# A nanobody against a Myrtoideae phosphotransfer protein

A helical surface that mixes charged, polar and hydrophobic side chains poses an awkward problem. A binder must cover the hydrophobic groups without stranding their polar neighbours or crowding the helix. Here that surface belonged to a histidine-containing phosphotransfer protein from Myrtoideae, possibly a single domain of it, and the binder was a nanobody. All structures and effects on binding were computed, and none was measured by experiment.

Target: MMDLINSFLRDGDNSMRDLADLLNARNVDFTKVTTAAHLIKGGGNSLGGCRVVAAARALINASFDQDKLRCETSHEWVVNEYYHFRDILRTLYQMERAVINNESRRRG

Starting nanobody: QVQLQESGGGLEQPGGSLRLSCATSGVGFRILLSGWYRQAPGKQRELVATFNIGGYARYADFVEGRFTISRDNAKNTVYLQMNGLRPEDTAVYYCHAGVLNRRRDDPEHYWGQGTQVTVSS

Numbering runs sequentially along each chain and follows no antibody scheme.

In the starting model, the binder's CDR1 set L32 against target T73 and W77, and L33 against target E72 and E76. CDR2 offered hydrogen bonds, from N52 to target E76 and from R58 to target N24. CDR3 covered target L69, R70, T73 and W77, with framework W111 also resting on that leucine. Each step applied one or more swaps to the binder and compared the result with the parent, the leading design at that point.

## R102L+D106E

Binding with R102L+D106E was predicted to hold. CDR3 position 102 had no persistent target contact as arginine or leucine, and E106 only grazed target W77, much as D106 had. Binder D105 gained a salt bridge to target R51 while P107 left target T73, but the rearrangement brought no net benefit. The starting design remained the parent.

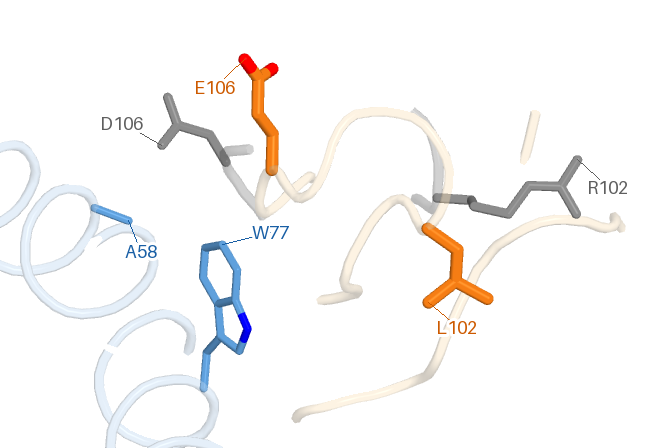
R102L+D106E near target A58 and W77, with old side chains in gray, new ones in orange and target residues in blue. In every panel, a dashed line is a polar contact in that particular model; only those that persist from model to model count as bonds in the text.

## G98F

G98F was predicted to render the binder far less potent at binding the target. This CDR3 glycine had just brushed target T73, and with phenylalanine no reliable complex could be modelled. The ring may have lacked room, or the loop may have needed glycine's backbone freedom. The swap was dropped.

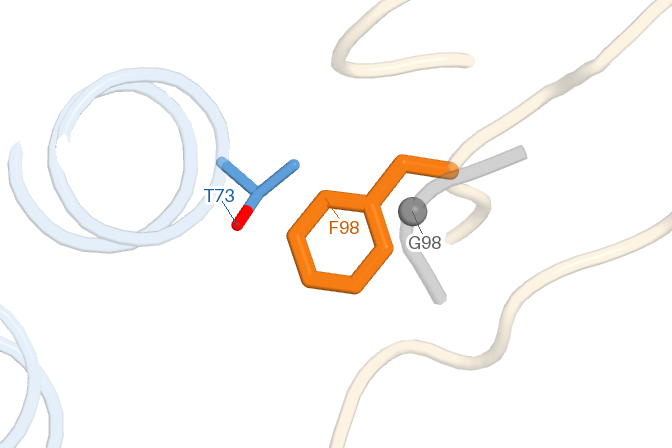
G98F beside target T73.

## P107L

In the presence of P107L, modelled binding appeared greatly diminished. The CDR3 proline had nestled against target T73 and W77, whereas the leucine variant found no convincing placement. Leucine reaches farther from the backbone and probably fitted this space poorly. Proline stayed.

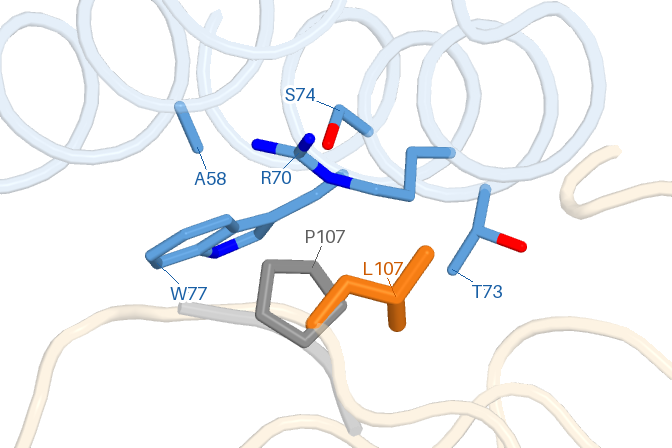
P107L laid onto the parent's pose, with target A58, R70, T73, S74 and W77.

## L32M

As far as predicted binding went, L32M was detrimental. Methionine kept this CDR1 position's contacts with target T73 and W77 and added E76, but binder H109 lost touch with target T73. A flexible, unbranched chain may have matched the surface less well than leucine, which was retained.

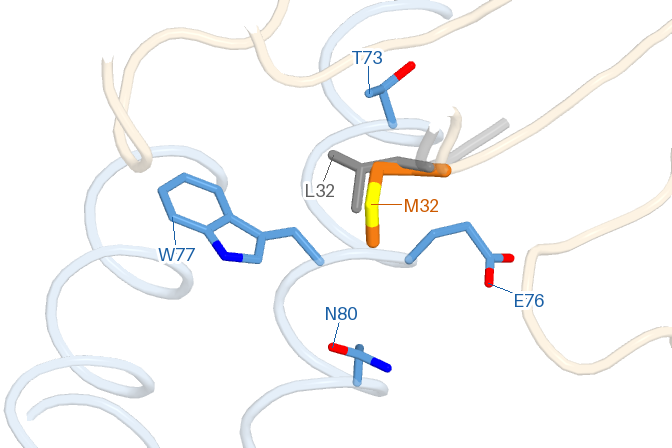
L32M among target T73, E76, W77 and N80.

## N52E

N52E was computed to be highly unfavorable for binding. The CDR2 asparagine had hydrogen-bonded to target E76, and glutamate put a negative charge beside that acid instead. The binder shifted, and its H109 came away from target R70 and T73. Repulsion between the carboxylates was the likely cause, and the swap was discarded.

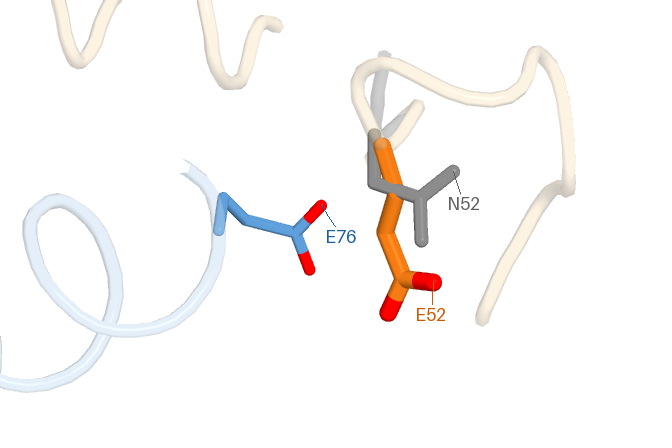
N52E next to target E76.

## V99I+H109D

Under the V99I+H109D variant, interaction with the target was predicted to be favoured. In CDR3, position 99 only skimmed target T73 before and after. H109 had lain against target L69, R70 and T73; D109 kept the leucine contact and hydrogen-bonded to the threonine, despite the like charge of target D67 nearby. Binder L33 also reached target T73, and D106 met target A58 and hydrogen-bonded to N61.

A carboxylate is a good acceptor for a threonine hydroxyl, which may explain the gain, though neither swap was tested alone. Both were carried into the new parent.

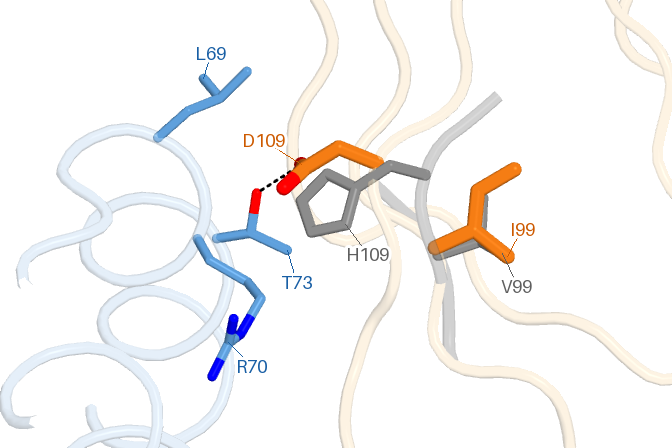
V99I+H109D with target L69, R70 and T73.

## P107L+D109L

Binding with P107L+D109L was predicted to worsen sharply, and no dependable pose emerged. Leucine at 109 could not reproduce the aspartate's hydrogen bond to target T73. However, P107L had already had this effect by itself, so the cost of D109L could not be judged. Neither was kept.

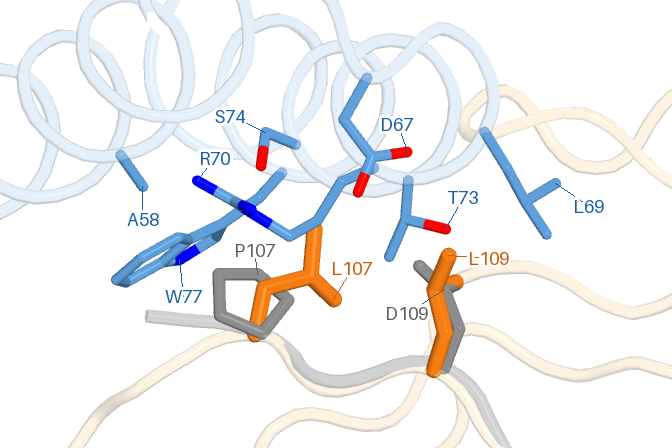
P107L+D109L laid onto the parent's pose, with target A58, D67, L69, R70, T73, S74 and W77.

## L100I+D106P

L100I+D106P was expected to leave the binder much less potent. Isoleucine still lay on target W77, as leucine had, but proline gave up D106's hydrogen bond to target N61 and most of its contact with A58. Binder L32 and L33 slipped off target T73, and R30 lost a salt bridge to target E81. Either swap could have reshaped CDR3, and both were dropped.

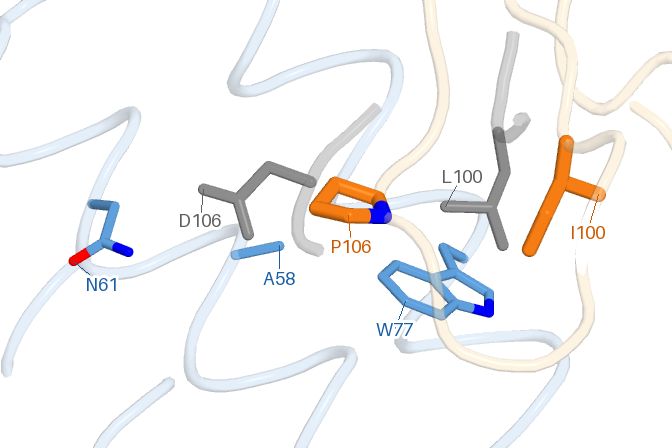
L100I+D106P with target A58, N61 and W77.

## L33F

With L33F present, predicted binding appeared severely diminished. The CDR1 leucine had fitted against target E72, T73 and E76, while the phenylalanine variant could not be placed with confidence. A broad, rigid ring was probably too much for a position so close to the helix. Leucine stayed.

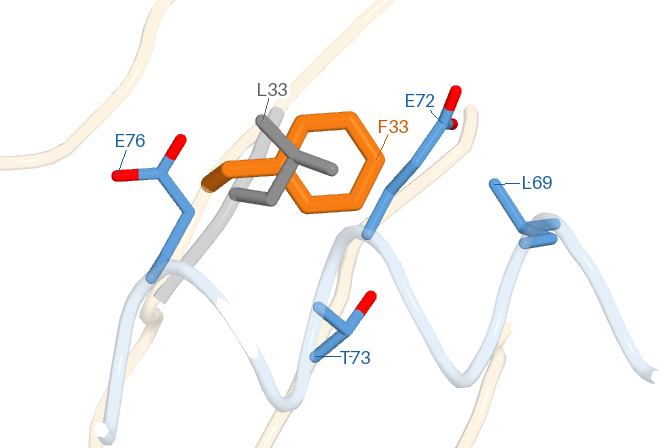
L33F laid onto the parent's pose, with target L69, E72, T73 and E76.

## P107T

For modelled binding, P107T was beneficial. Threonine preserved proline's contacts with target T73 and W77, and also touched and hydrogen-bonded to S74. Binder D109 gained a hydrogen bond to the backbone of target R70. These additions apparently outweighed the loss of the R30 salt bridge and of the contacts from L33 to target T73 and D106 to target A58.

Unlike leucine at this position, threonine combined compactness with a hydroxyl suited to the neighbouring serine. This variant became the parent.

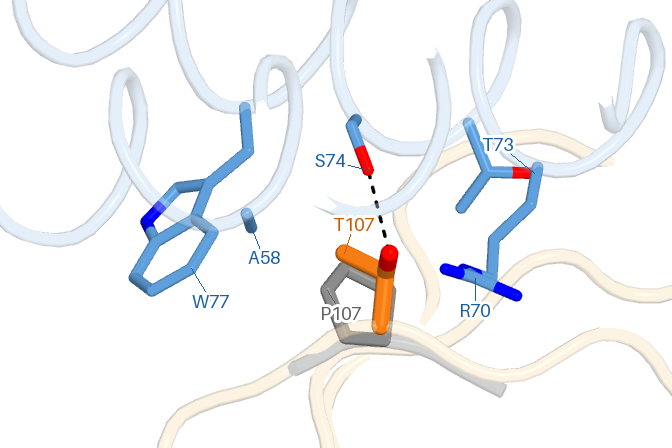
P107T with target A58, R70, T73, S74 and W77.

## R30G

R30G was predicted to be unfavorable for binding. It removed a CDR1 positive charge from beside target R51, and glycine made no lasting contact. Binder N52 hydrogen-bonded to target E76 again, but R102 now approached target R51, and D109 lost its backbone bond to target R70. Glycine may have loosened CDR1, and it was not adopted.

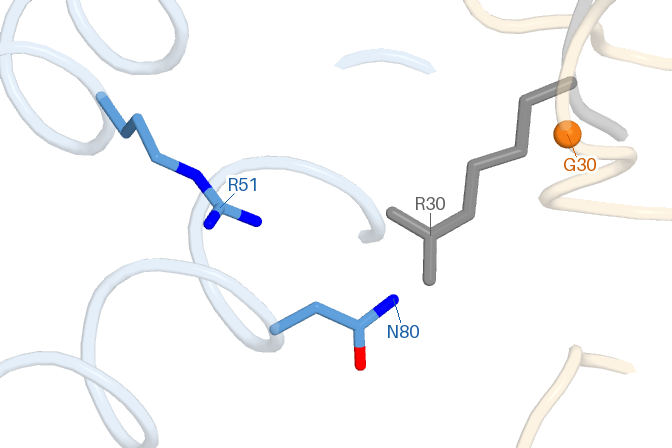
R30G near target R51 and N80.

## L33S+E108K

Under L33S+E108K, the modelled interaction was strongly disfavoured. Serine surrendered leucine's packing on target E72 and E76 and scarcely reached T73. In CDR3, E108 had only brushed target T73, and lysine made no stable contact. Binder D109 again lost its bond to target R70. The missing leucine was a plausible cause, but the charge reversal could have contributed. Both swaps were discarded.

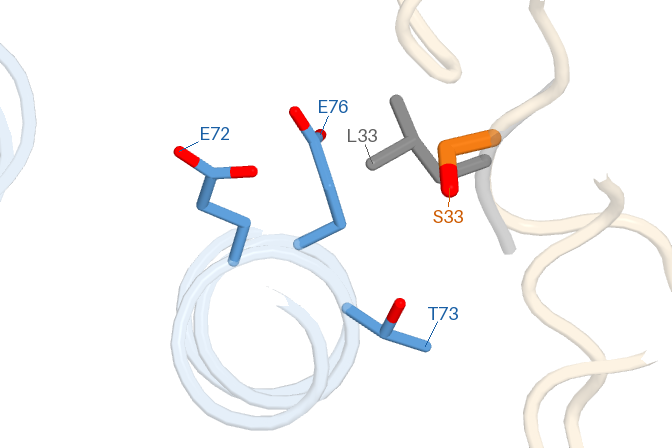
L33S with target E72, T73 and E76.

## G98Y+D106Q

Predicted binding with G98Y+D106Q worsened greatly, leaving no credible complex. Both original residues had made only glancing contacts, G98 with target T73 and D106 with target A58 and W77. The result echoed G98F and suggested that an aromatic ring did not fit at 98, although D106Q was not tested separately. The parent was unchanged.

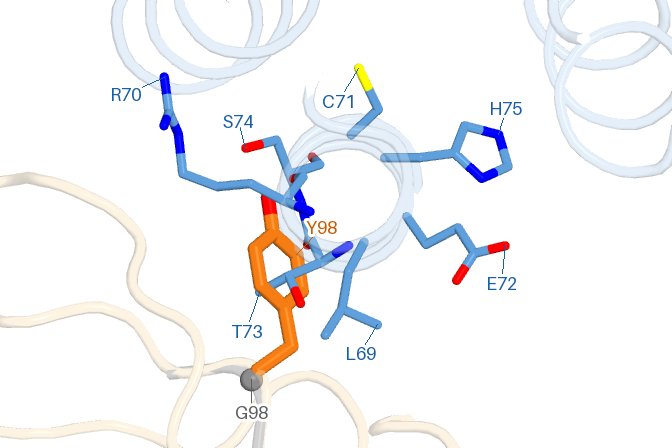
G98Y laid onto the parent's pose, beside target residues L69 through H75.

## R30I

R30I was expected to leave the binder about equally potent. Like glycine, isoleucine removed the charge near target R51, made no sustained contact and restored binder N52's hydrogen bond to target E76. This time D109 kept its backbone bond to target R70. Position 30 therefore seemed to benefit from a side chain without needing a charge. With no clear gain, arginine stayed.

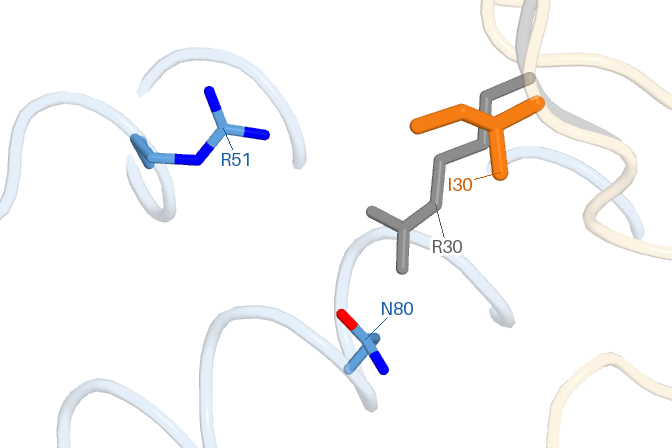
R30I near target R51 and N80.

## D105G+D109P

In the presence of D105G+D109P, computed binding appeared markedly diminished. CDR3 position 105 was marginal to the interface in either form. Proline at 109 leaned on target R70 but lacked the aspartate's L69 contact and its hydrogen bonds to T73 and the R70 backbone. Those losses offered the simplest explanation, though either swap could also have distorted the loop. Neither went forward.

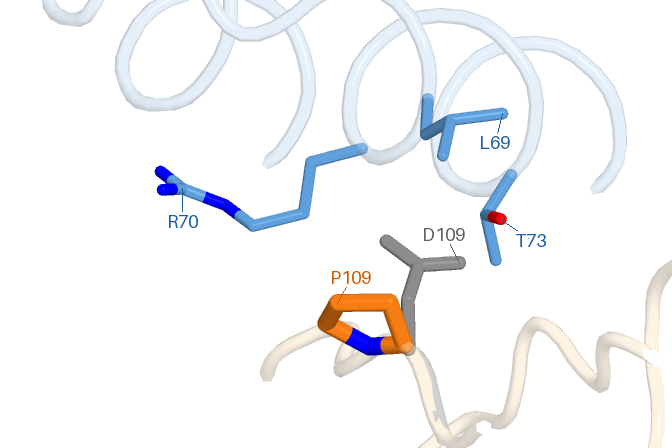
D109P with target L69, R70 and T73.

## L32K+D105P

As far as predicted binding went, L32K+D105P was highly detrimental, and no trustworthy pose was found. Lysine put a charge where leucine had covered target T73 and W77, and proline constrained CDR3 where D105 had lightly touched target A54 and W77. Either could have been disruptive, and both were dropped.

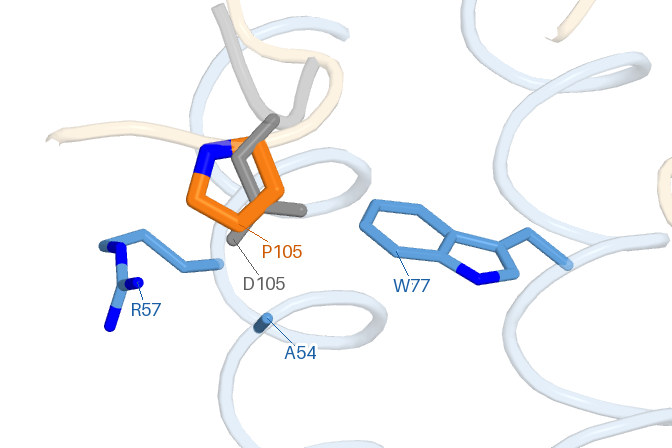
D105P near target A54, R57 and W77.

## I99Q

I99Q was computed to be unfavorable for binding. Both residues only grazed target T73, so their direct contacts did not explain the result. Binder Y37 and R58 gained polar interactions with target E72, while D109 lost its backbone bond to target R70. A branched hydrophobic residue may have supported CDR3 better, and isoleucine was kept.

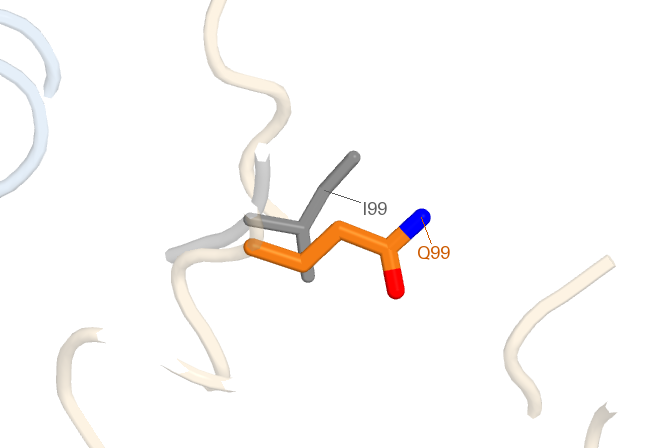
I99Q, with no target residue close enough to be drawn.

## L32A

Under the L32A variant, interaction with the target was predicted to be heavily disfavoured. Alanine hardly reached target T73 and lost W77, and binder D109 let go of the target's R70 backbone. Binder R102 moved onto target W77 and formed a salt bridge with E81, without making up the loss. Together with L32M, this suggested that both the size and shape of leucine mattered. The swap was rejected.

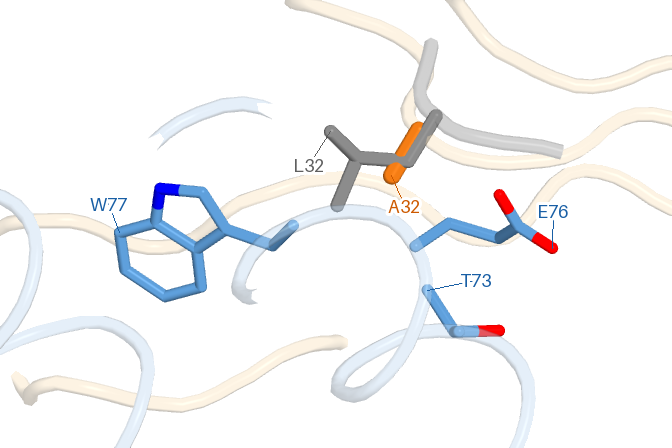
L32A with target T73, E76 and W77.

## The final design

The best design carried V99I+P107T+H109D. It had a confidently modelled interface and was predicted to bind far better than the starting nanobody.

Final nanobody: QVQLQESGGGLEQPGGSLRLSCATSGVGFRILLSGWYRQAPGKQRELVATFNIGGYARYADFVEGRFTISRDNAKNTVYLQMNGLRPEDTAVYYCHAGILNRRRDDTEDYWGQGTQVTVSS

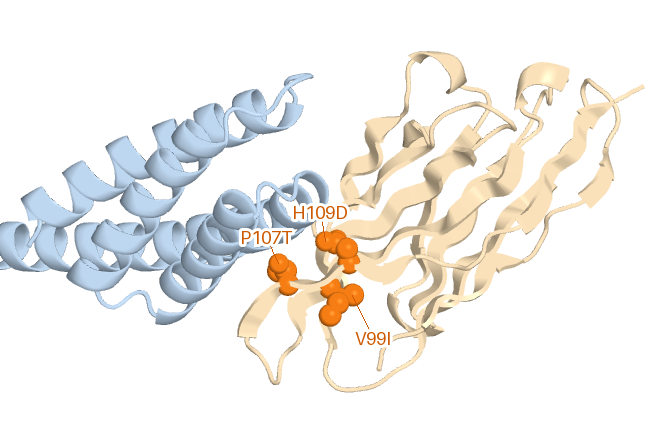
The final complex, with the target in pale blue, the binder in pale orange and the side chains that differ from the start as orange spheres.

## What this target wants from a binder

The predictions favored hydrophobic cover along the target helix running from L69 to W77. Binder L32 and L100 lay on target W77, L33 on target E72 and E76, and H96 and W111 on target L69. Leucine was preferred to every alternative tried at 32 and 33.

Beside that cover, the predictions favored short polar side chains: threonine at binder 107 for target S74, aspartate at 109 for target T73 and the R70 backbone, and neutral asparagine at 52 beside target E76. Despite little direct contact, they also favored glycine at 98 and isoleucine over glutamine at 99. Positions 30 and 102 tolerated a hydrophobic replacement.

The swaps to avoid, by the same predictions, were aromatic rings at binder 33 or 98, leucine at 107, an acid at 52, glycine at 30, and alanine or methionine at 32. New prolines in CDR3 also accompanied large losses, although always alongside another swap.